# Refining an antibody Fv against an M48 family peptidase

The target is an M48 family peptidase from Chloroflexota: MDRTVLRSLVDCWAERLGATVRQVRVQRMRRKWASLSSKGTLTLAQDLLTLPQDLVEYAICHELLHQRFPDHSRGFQAMLSAWLPDWQARERRLMARMVS

The starting antibody Fv is: VH: EVQLQQSGPELVKPGASVKISCKASGYTLTVYFMNWMKQSPEKSLEWIGEIYPYSGSTTDNQKFKAKATLTVDKSSSTAYMQLKSLTSEDSAVYYCARGSRFYWGQGTSVTVSS VL: DIVLTQSPASLAVSLGQRATISCRASESLKGPLINRLQWYQQKPGQPPKVLIYAAKKLKSGVPARFSGSGSGTDFSLNIHPVEEDDIAMYFCQQGVTPRPTFGGGTKLEIK

Computed backbone of the complex, before any changes:
């Protein structure tokens, strides 16, 4: 996908989850697909541009929910299940691409 | 600018089907859910369901599951809602709306008369 | 489903005065990130238009005389000063789950 589509996905999911995103940056990242700063900067791995859209959606949702849920508590998982019912399958597919 | 252009008014007999269109422009169709709402006279708005144009996947309000079928044609940037087995209770204005319902189509009036 | 109860059903207010519309939810609208409440204005023959989202945030282009307040289950839309252009129906909407529901509406008139 191109960068315009990626930024639209961020806008869509921020709207859908009610998250605050002040900046979006796309850059090379060694260990993560995404990160979110306390100031609302969402940093996305350039390699996300090579993934199927549903995996990119998961990466974005996961990081946006960390604004409220710093860990992977039952609250974090309940919210993912409500808004991305198949998130566990997506997580498994994405994790398989992080590590050989 | 974001625009959702719906098809025109429908006057139909009981038992018929109608297919309402919602043509989207001004944004990337595949990344935003498309919602459908019903507004009956003197009633609140009711959510019928949503479709994700990227996958064609839907989430339906169980109340409307037998009544409404949501589809999308990505090549024409158009979402569709088909209403079947129409009765007078289906007479309403139907809206499409993008995402969290910040942008709405102009509405499509459906009148079912005997 | 989360039921939203608006009051009053109809409201007549003099120009320049304050209109207050209430929306009460059957369950908390406190989502993980924000209060999941939106306010809409609907004029005859037109689709609803978003005024307020996240209970209190003003949508871009909406005049500052509109404001939202409340949290949890009790929310209000305030219009001050009321202008003739504000004659419309007003609805609240919750989105705390992927299945939104709407309030029954409040009709605002100028007396």
């Amino acid at each position: 996908m191109d960068r315009t589509v990626l930024r639209s996905l961020v806008d869509c999911w921020a709207e859908r989850l009610g998250a605050t995103v002040r900046q979006v940056r796309v850059q090379r990242m060694r260990r993560k697909w995404a990160s979110l700063s306390s100031k609302g900067t969402l940093t996305l791995a350039q390699d996300l541009l090579t993934l199927p859209q549903d995996l990119v959606e998961y990466a974005i949702c996961h990081e946006l929910l960390h604004q409220r849920f710093p860990d992977h508590s039952r609250g974090f998982q309940a919210m993912l299940s409500a808004w991305l019912p198949d998130w566990q399958a997506r997580e498994r597919r994405l994790m398989a691409r992080m590590v050989s | 600018e974001v625009q959702l252009q719906q098809s025109g008014p429908e006057l139909v007999k009981p038992g018929a089907s109608v297919k309402i269109s919602c043509k989207a422009s001004g944004y990337t169709l595949t990344v935003y859910f498309m919602n459908w709402m019903k507004q009956s006279p003197e009633k609140s708005l009711e959510w019928i369901g949503e479709i994700y144009p990227y996958s064609g996947s839907t989430t339906d309000n169980q109340k409307f599951k037998a009544k409404a079928t949501l589809t999308v044609d990505k090549s024409s940037s158009t979402a569709y809602m088909q209403l079947k087995s129409l009765t007078s209770e289906d007479s309403a204005v139907y809206y499409c709306a993008r995402g969290s319902r910040f942008y709405w189509g102009q509405g499509t009036s459906v009148t079912v008369s005997s | 489903d989360i039921v939203l109860t608006q009051s009053p059903a109809s409201l007549a207010v003099s120009l320049g005065q304050r209109a207050t519309i209430s929306c009460r939810a059957s369950e908390s609208l406190k989502g993980p990130l924000i209060n999941r409440l939106q306010w809409y204005q609907q004029k005859p023959g037109q689709p609803p238009k978003v005024l307020i989202y996240a209970a209190k945030k003003l949508k871009s282009g909406v005049p500052a005389r509109f404001s939202g307040s409340g949290s949890g289950t009790d929310f209000s839309l305030n219009i001050h000063p009321v202008e003739e252009d504000d004659i419309a129906m007003y609805f609240c909407q919750q989105g705390v789950t992927p299945r939104p529901t709407f309030g029954g509406g409040t009709k605002l008139e100028i007396k």

Numbering is sequential along each chain, without an antibody numbering scheme. Binder residues are labelled VH or VL, and unlabelled residues belong to the target. The structures and binding effects described here may be plausible, but all are computed and none is measured.

The site is mostly helical. VH lies along the helix carrying Ser8, Cys12, Glu15 and Arg16, and reaches across to Gln53 and Glu57. VL meets the end of that helix and the loop at Gly18 and Ala19, along with Gln67, Arg68 and a nonpolar patch of Met79, Ala82 and Trp83. Each round mutates the running best, initially the starting design.

Round 1. Once VL R36D and P98L are made, the predicted interaction with the target is severely undermined. In the running best, VL Arg36 hydrogen-bonds to the backbone of Arg16 and Leu17, while VL Pro98 rests on Ala82 and Trp83. The variant cannot be placed reliably. An aspartate side chain may suit the exposed carbonyls at a helix end poorly, but either mutation could be responsible, and both are dropped.

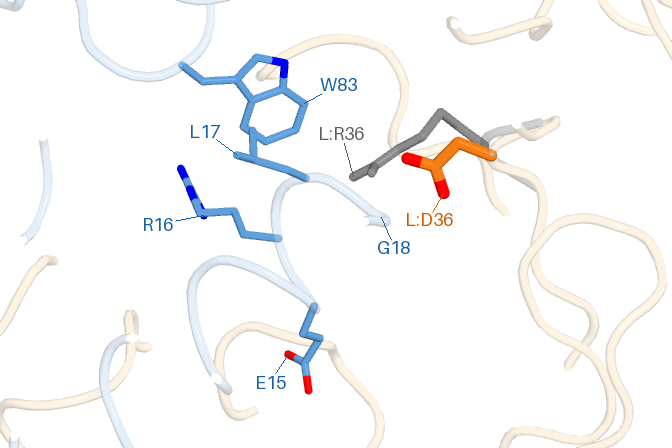
VL R36D, laid onto the earlier pose, is shown near Arg16, Leu17 and Gly18, with the old side chain gray, the new one orange and target residues blue. Each close-up shows one of several predicted models, with close polar atoms joined by dashes; the discussion ignores those that don't recur across predictions.

Round 2. The variant with VH Y32S and P53L plus VL G95N and R99K has far lower predicted affinity than the running best. Beforehand, VH Tyr32 lies against Cys12 and VL Gly95 grazes Trp83, while the other mutated residues make no consistent contact. No dependable pose emerges afterwards. Losing the aromatic ring may matter, as may reshaping loops by replacing proline and glycine. The set is discarded.

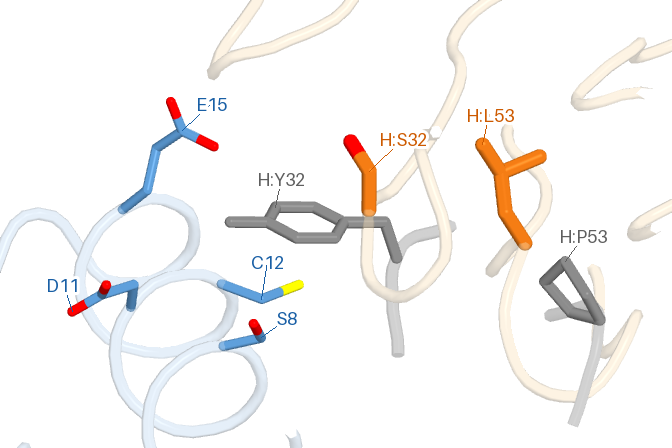
VH Y32S and P53L are shown with Ser8, Asp11, Cys12 and Glu15.

Round 3. For VH V31A and F102L, the predicted binding outlook is strongly negative. VH Val31 sits against Ser8 and Leu9, whereas alanine only brushes Ser8 and Cys12. VH Leu102 loses the phenylalanine's contact with Glu15. Nearby, VH Tyr32 moves from Cys12 to Glu15, and VH Thr30 and VH Tyr52 lose their hydrogen bonds to Gln53. Smaller side chains seem to unsettle the fit along the helix, and neither is kept.

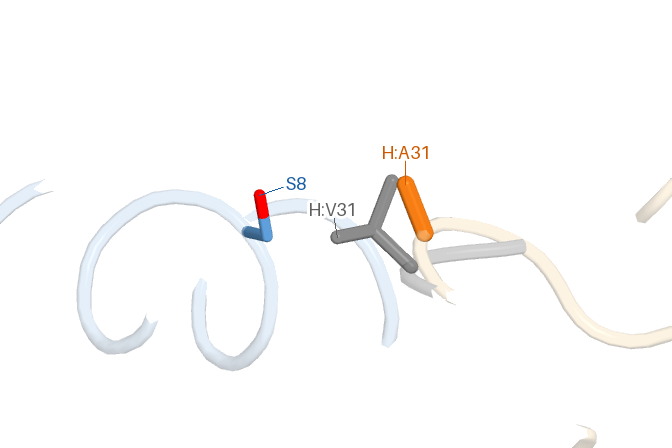
VH V31A is shown beside Ser8, with the old binder laid onto the new pose.

Round 4. With VH Y32S and VL I34N in place, the modelled interaction is weakened. Serine still touches Cys12, and VL Asn34 replaces packing against Gly18 with a hydrogen bond to its backbone. VH Tyr54 gains contact with Asp54, but VH Val31 leaves Ser8 and VL Arg36 loses its bond to Leu17. The gains apparently fail to cover the losses, so the starting design stays.

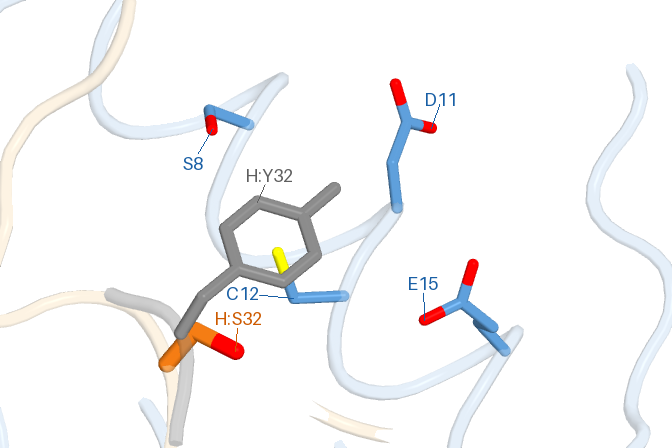
VH Y32S is shown with Ser8, Asp11, Cys12 and Glu15.

Round 5. Combining VH R98A with VL P32S, L33G and R36P gives much lower computed affinity, and the variant is set aside. VH Arg98 only grazes Glu15, but the VL residues are well engaged: VL Pro32 on Met79, VL Leu33 among Leu17, Gly18, Ala19, Gln67 and Arg68, and VL Arg36 at the helix end. The new pose is uncertain. Glycine and proline probably strip packing and hydrogen bonding from CDR-L1, and may also alter its shape.

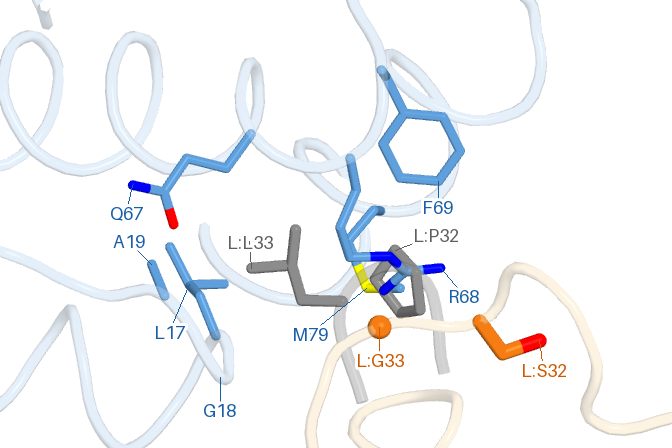
VL L33G and P32S are shown with Leu17, Gly18, Gln67, Arg68 and Met79.

Round 6. The binding outlook for VL R36W and G95R is predicted to be neutral. Tryptophan trades the arginine's hydrogen bonds for packing against Gly18 and Arg68. VL Arg95 lies on Trp83, which glycine hardly reached, and makes a backbone hydrogen bond with Arg68, but brings positive charge close to Arg16. The pose shifts, and VH loses hydrogen bonds to Gln53. Gains and costs may cancel, and the running best is unchanged.

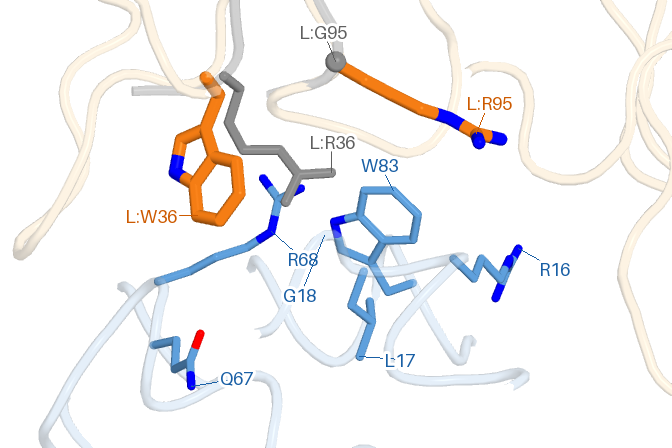
VL R36W and G95R are shown with Arg16, Gly18, Arg68 and Trp83, with the old binder laid onto the new pose.

Round 7. Once VH F33Y and VL R36Q are made, the predicted interaction is strengthened. VH Tyr33 stays against Arg16, though the phenylalanine's contact with Trp13 is absent here. VL Gln36 keeps the hydrogen bond to the Arg16 backbone and gives up that to Leu17. A neutral donor may be more comfortable than arginine near Arg16 and Arg68, but the tyrosine could equally contribute. Both mutations enter the running best.

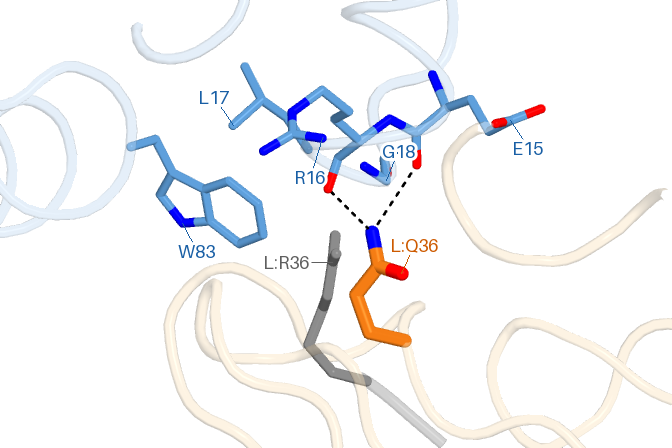
VL R36Q is shown with Glu15, Arg16, Leu17, Gly18 and Trp83.

Round 8. Variant VH Y32A has far lower predicted affinity than the running best. Alanine loses the tyrosine's contact with Cys12, the pose shifts, and VH Phe102 comes away from Glu15. Because this mutation is made alone, the loss can be assigned to it. The ring probably helps seat VH on the helix, and tyrosine is retained.

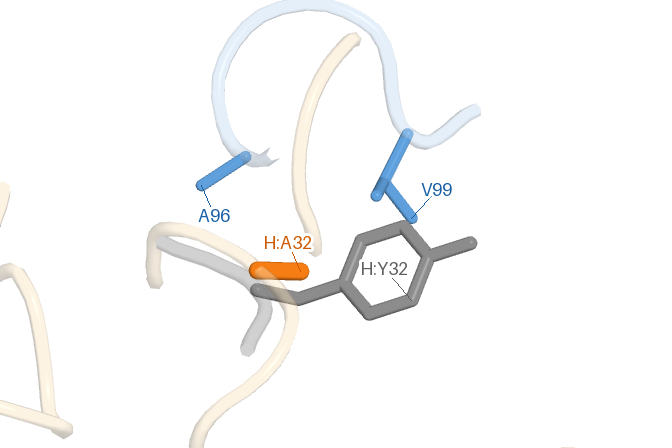
VH Y32A is shown with the target's Ala96 and Val99, with the old binder laid onto the new pose.

Round 9. For VH Y54M with VL P32S, the computed binding outlook is negative. Methionine still lies against Gln53 but lacks the tyrosine's hydrogen bond to its backbone. VL Pro32, which now contacts Phe69 and Met79 and makes a backbone hydrogen bond with Arg68, becomes a serine that only skims Met79. VH Thr28 gains a bond to Ser8, while VH Thr30 loses its bond to Gln53. Either thinned patch could explain the result, and the pair is dropped.

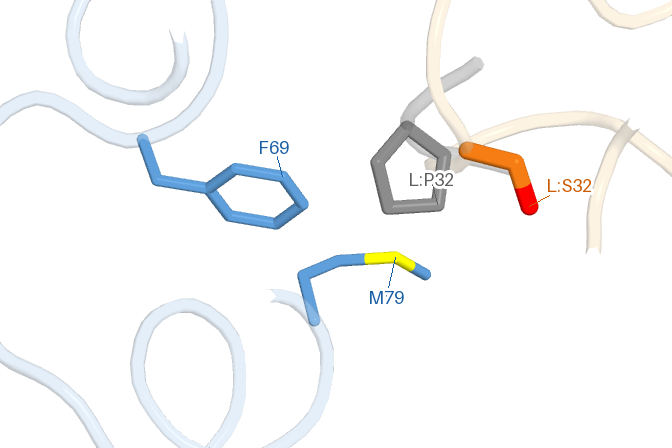
VL P32S is shown with Phe69 and Met79.

Round 10. After VL P32G and N35S, the modelled interaction is about as strong as in the running best. Glycine retains only glancing contact with Arg68 and Met79, and VL position 35 makes no steady contact before or after. VL Gln36 gains packing against Gly18. The proline's contacts thus appear dispensable in this combination, though the variant is not adopted.

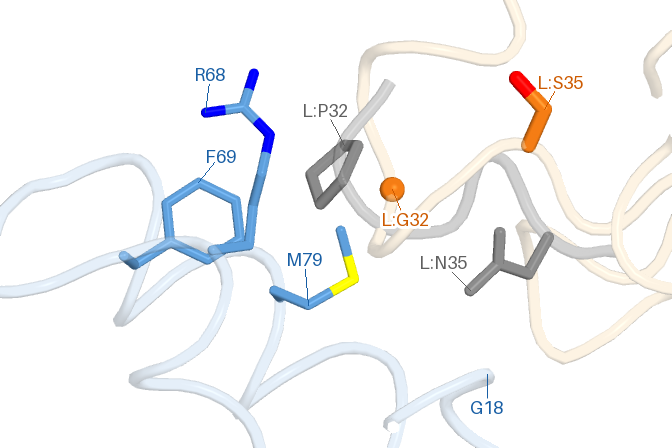
VL P32G and N35S are shown with Gly18, Arg68, Phe69 and Met79.

Round 11. The variant carrying VH T28S and VL P32T, L33R and P98E has much lower expected affinity and is discarded. VH Thr28 only brushes Val5 and Ser8, but the VL mutations replace proline on Phe69 and Met79, leucine on Leu17 and Arg68, and proline on Ala82 and Trp83. Without a reliable new pose, the cause is conjecture: arginine may repel Arg68, and glutamate is a poor match for a nonpolar patch.

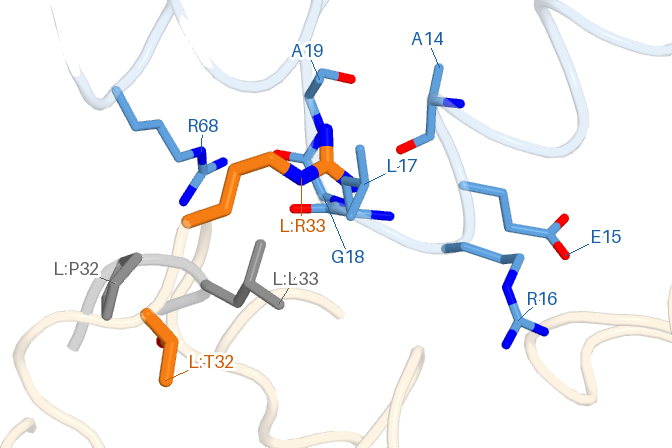
VL L33R and P32T, laid onto the earlier pose, are shown with Leu17, Gly18, Ala19 and Arg68.

Round 12. For VH Y33F and F102T with VL N35A and Q36L, the predicted outlook is strongly negative. The restored VH Phe33 still contacts Arg16, and VL position 35 remains unengaged. VH Thr102 swaps aromatic packing against Glu15 for a hydrogen bond, while VL Leu36 swaps the bond to the Arg16 backbone for packing against Leu17. Either exchange may be a poor trade, even though contact survives. None is carried forward.

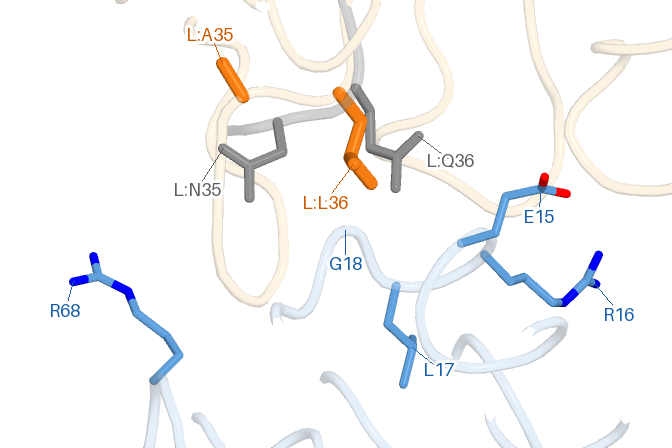
VL Q36L and N35A are shown with Arg16, Leu17, Gly18 and Arg68.

Round 13. Once VH Y54F is made, the predicted interaction is essentially preserved. Removing the hydroxyl removes the hydrogen bond to the Gln53 backbone, but the ring still lies against that residue. The bond seems to add little, perhaps because water can satisfy the same groups. The running best keeps tyrosine.

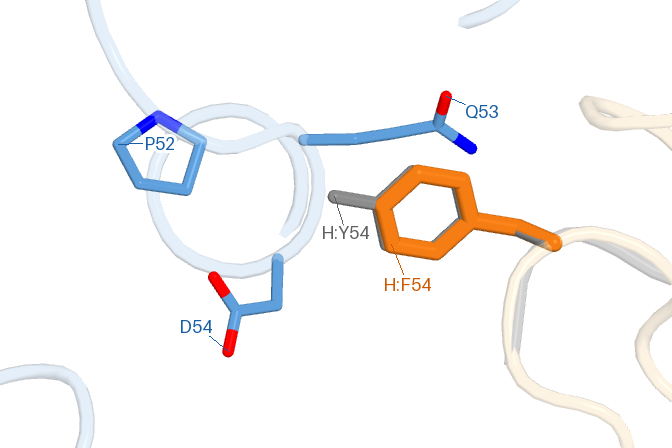
VH Y54F is shown with the target's Pro52, Gln53 and Asp54.

Round 14. The variant with VH Y32V and VL T97L has far lower computed affinity and is not kept. It replaces the ring on Cys12 and a threonine that scarcely reaches Trp83, and no trustworthy pose results. Round 8 makes the missing tyrosine the likelier cause, although the leucine is not tested separately.

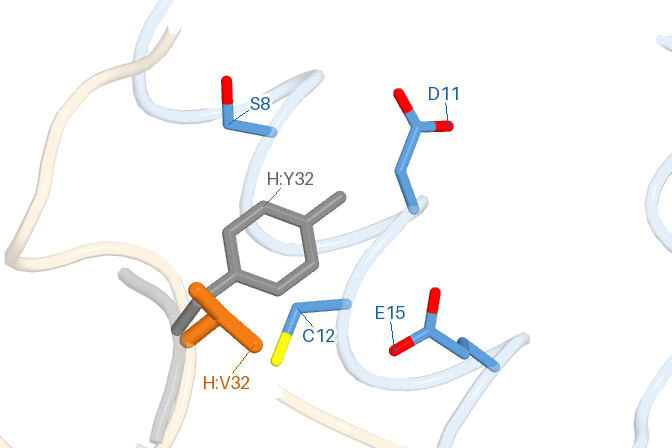
VH Y32V, laid onto the earlier pose, is shown with Ser8, Asp11, Cys12 and Glu15.

Round 15. For VH Y52N, the predicted binding outlook is positive. Tyrosine hydrogen-bonds to Gln53 and Glu57 and lies against the latter, whereas asparagine only just reaches Glu57. The contacts do not explain the gain, a reminder that a visible hydrogen bond need not be a net benefit. VH Asn52 joins the running best.

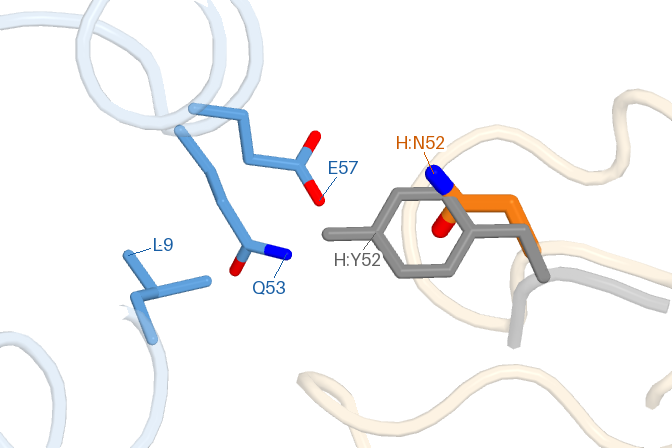
VH Y52N is shown with Leu9, Gln53 and Glu57.

Round 16. Once VH T28I and VL K30L, P32V and I34N are made, the modelled interaction is strengthened. VH Ile28 exchanges a hydrogen bond to Ser8 for packing against Thr4 and Val5. VL Leu30 lies on Arg68, where lysine had no steady contact, and both it and VL Gly31 make backbone hydrogen bonds with that residue. VL Val32 keeps the proline's latest contacts with Leu17 and Leu65, leaves Met79, adds Ala19 and Gln67, and pairs backbone to backbone with Leu17. VL Leu33 and VL Asn34 pair similarly with Gly18. Where isoleucine simply rested on Gly18, the asparagine also bonds to its backbone and to Thr20. This network plausibly helps, but no mutation can take sole credit, and VL I34N also appeared in the unfavorable round 4. All four are carried forward.

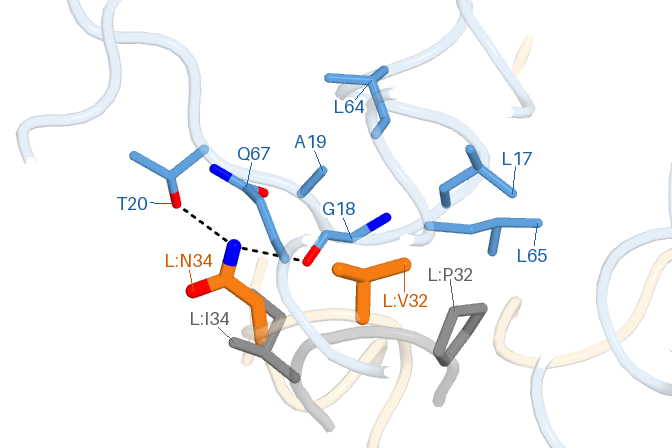
VL P32V and I34N are shown with Leu17, Gly18, Ala19, Thr20, Leu65 and Gln67.

Round 17. The variant with VH F102P and VL Q36E has lower predicted affinity than the running best. Proline loses the packing against Glu15, and VH Ser100 loses a hydrogen bond there, although VH Arg101 moves into contact. VL Glu36 still touches Gly18 but cannot donate the glutamine's hydrogen bonds to the backbone of Glu15 and Arg16. Both changes may loosen the hold on the helix end, and neither is kept.

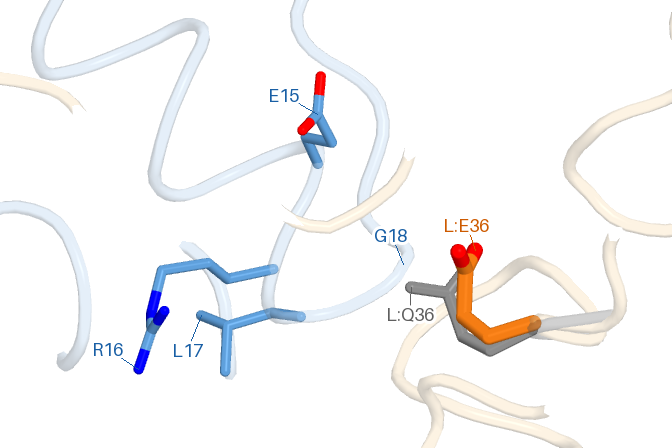
VL Q36E is shown with Glu15, Arg16, Leu17 and Gly18.

Round 18. For VH T30Q and Y32M with VL Q36Y and P98W, the computed outlook is strongly negative. The original residues supply, respectively, a backbone hydrogen bond with Gln53, packing against Cys12, hydrogen bonds at the helix end, and contact with Ala82 and Trp83. The variant's placement is too uncertain to interpret. Losing VH Tyr32 is again a suspect among several, and the running best stands.

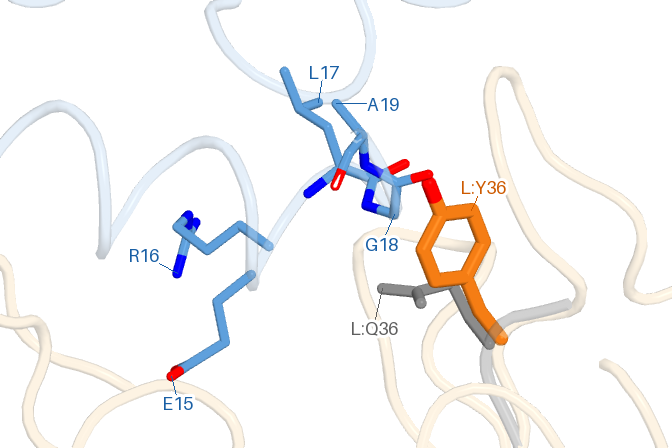
VL Q36Y, laid onto the earlier pose, is shown with Glu15, Arg16, Leu17, Gly18 and Ala19.

The best design overall comes from round 16 and carries VH T28I, F33Y and Y52N with VL K30L, P32V, I34N and R36Q. It is predicted to bind far better than the start, and its interface is modelled with confidence.

Its sequence is: VH: EVQLQQSGPELVKPGASVKISCKASGYILTVYYMNWMKQSPEKSLEWIGEINPYSGSTTDNQKFKAKATLTVDKSSSTAYMQLKSLTSEDSAVYYCARGSRFYWGQGTSVTVSS VL: DIVLTQSPASLAVSLGQRATISCRASESLLGVLNNQLQWYQQKPGQPPKVLIYAAKKLKSGVPARFSGSGSGTDFSLNIHPVEEDDIAMYFCQQGVTPRPTFGGGTKLEIK

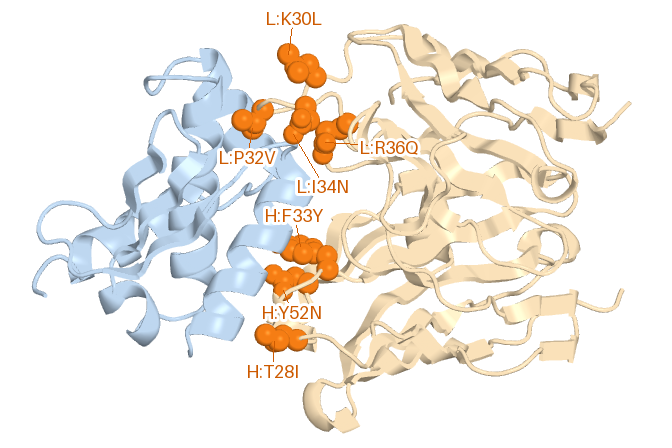
The final complex is shown with the target pale blue, the binder pale orange and the side chains that differ from the start as orange spheres.

Along the target's first helix, the predictions favor nonpolar and aromatic side chains: VH Ile28 on Thr4 and Val5, VH Val31 on Ser8 and Leu9, VH Tyr32 on Cys12, VH Tyr33 on Trp13 and Arg16, and VH Phe102 on Glu15. The evidence is clearest for VH Tyr32, since the others change only in combinations. VH Glu50 forms a salt bridge with Arg16 and VH Ser100 hydrogen-bonds to Glu15, though neither is varied. Near Gln53 and Glu57, asparagine is preferred to tyrosine at VH 52, and either tyrosine or phenylalanine serves at VH 54.

In VL, the predictions favor a CDR-L1 that pairs with the backbone of Leu17 and Gly18, with nonpolar side chains at VL 30, 32 and 33, asparagine at VL 34 and the neutral donor glutamine at VL 36. VL Pro98 covers Ala82 and Trp83. They argue against replacing VH Tyr32 and, less directly, against replacing VH Phe102, VL Leu33 or VL Pro98, or putting an acidic side chain at VL 36 beside the helix end.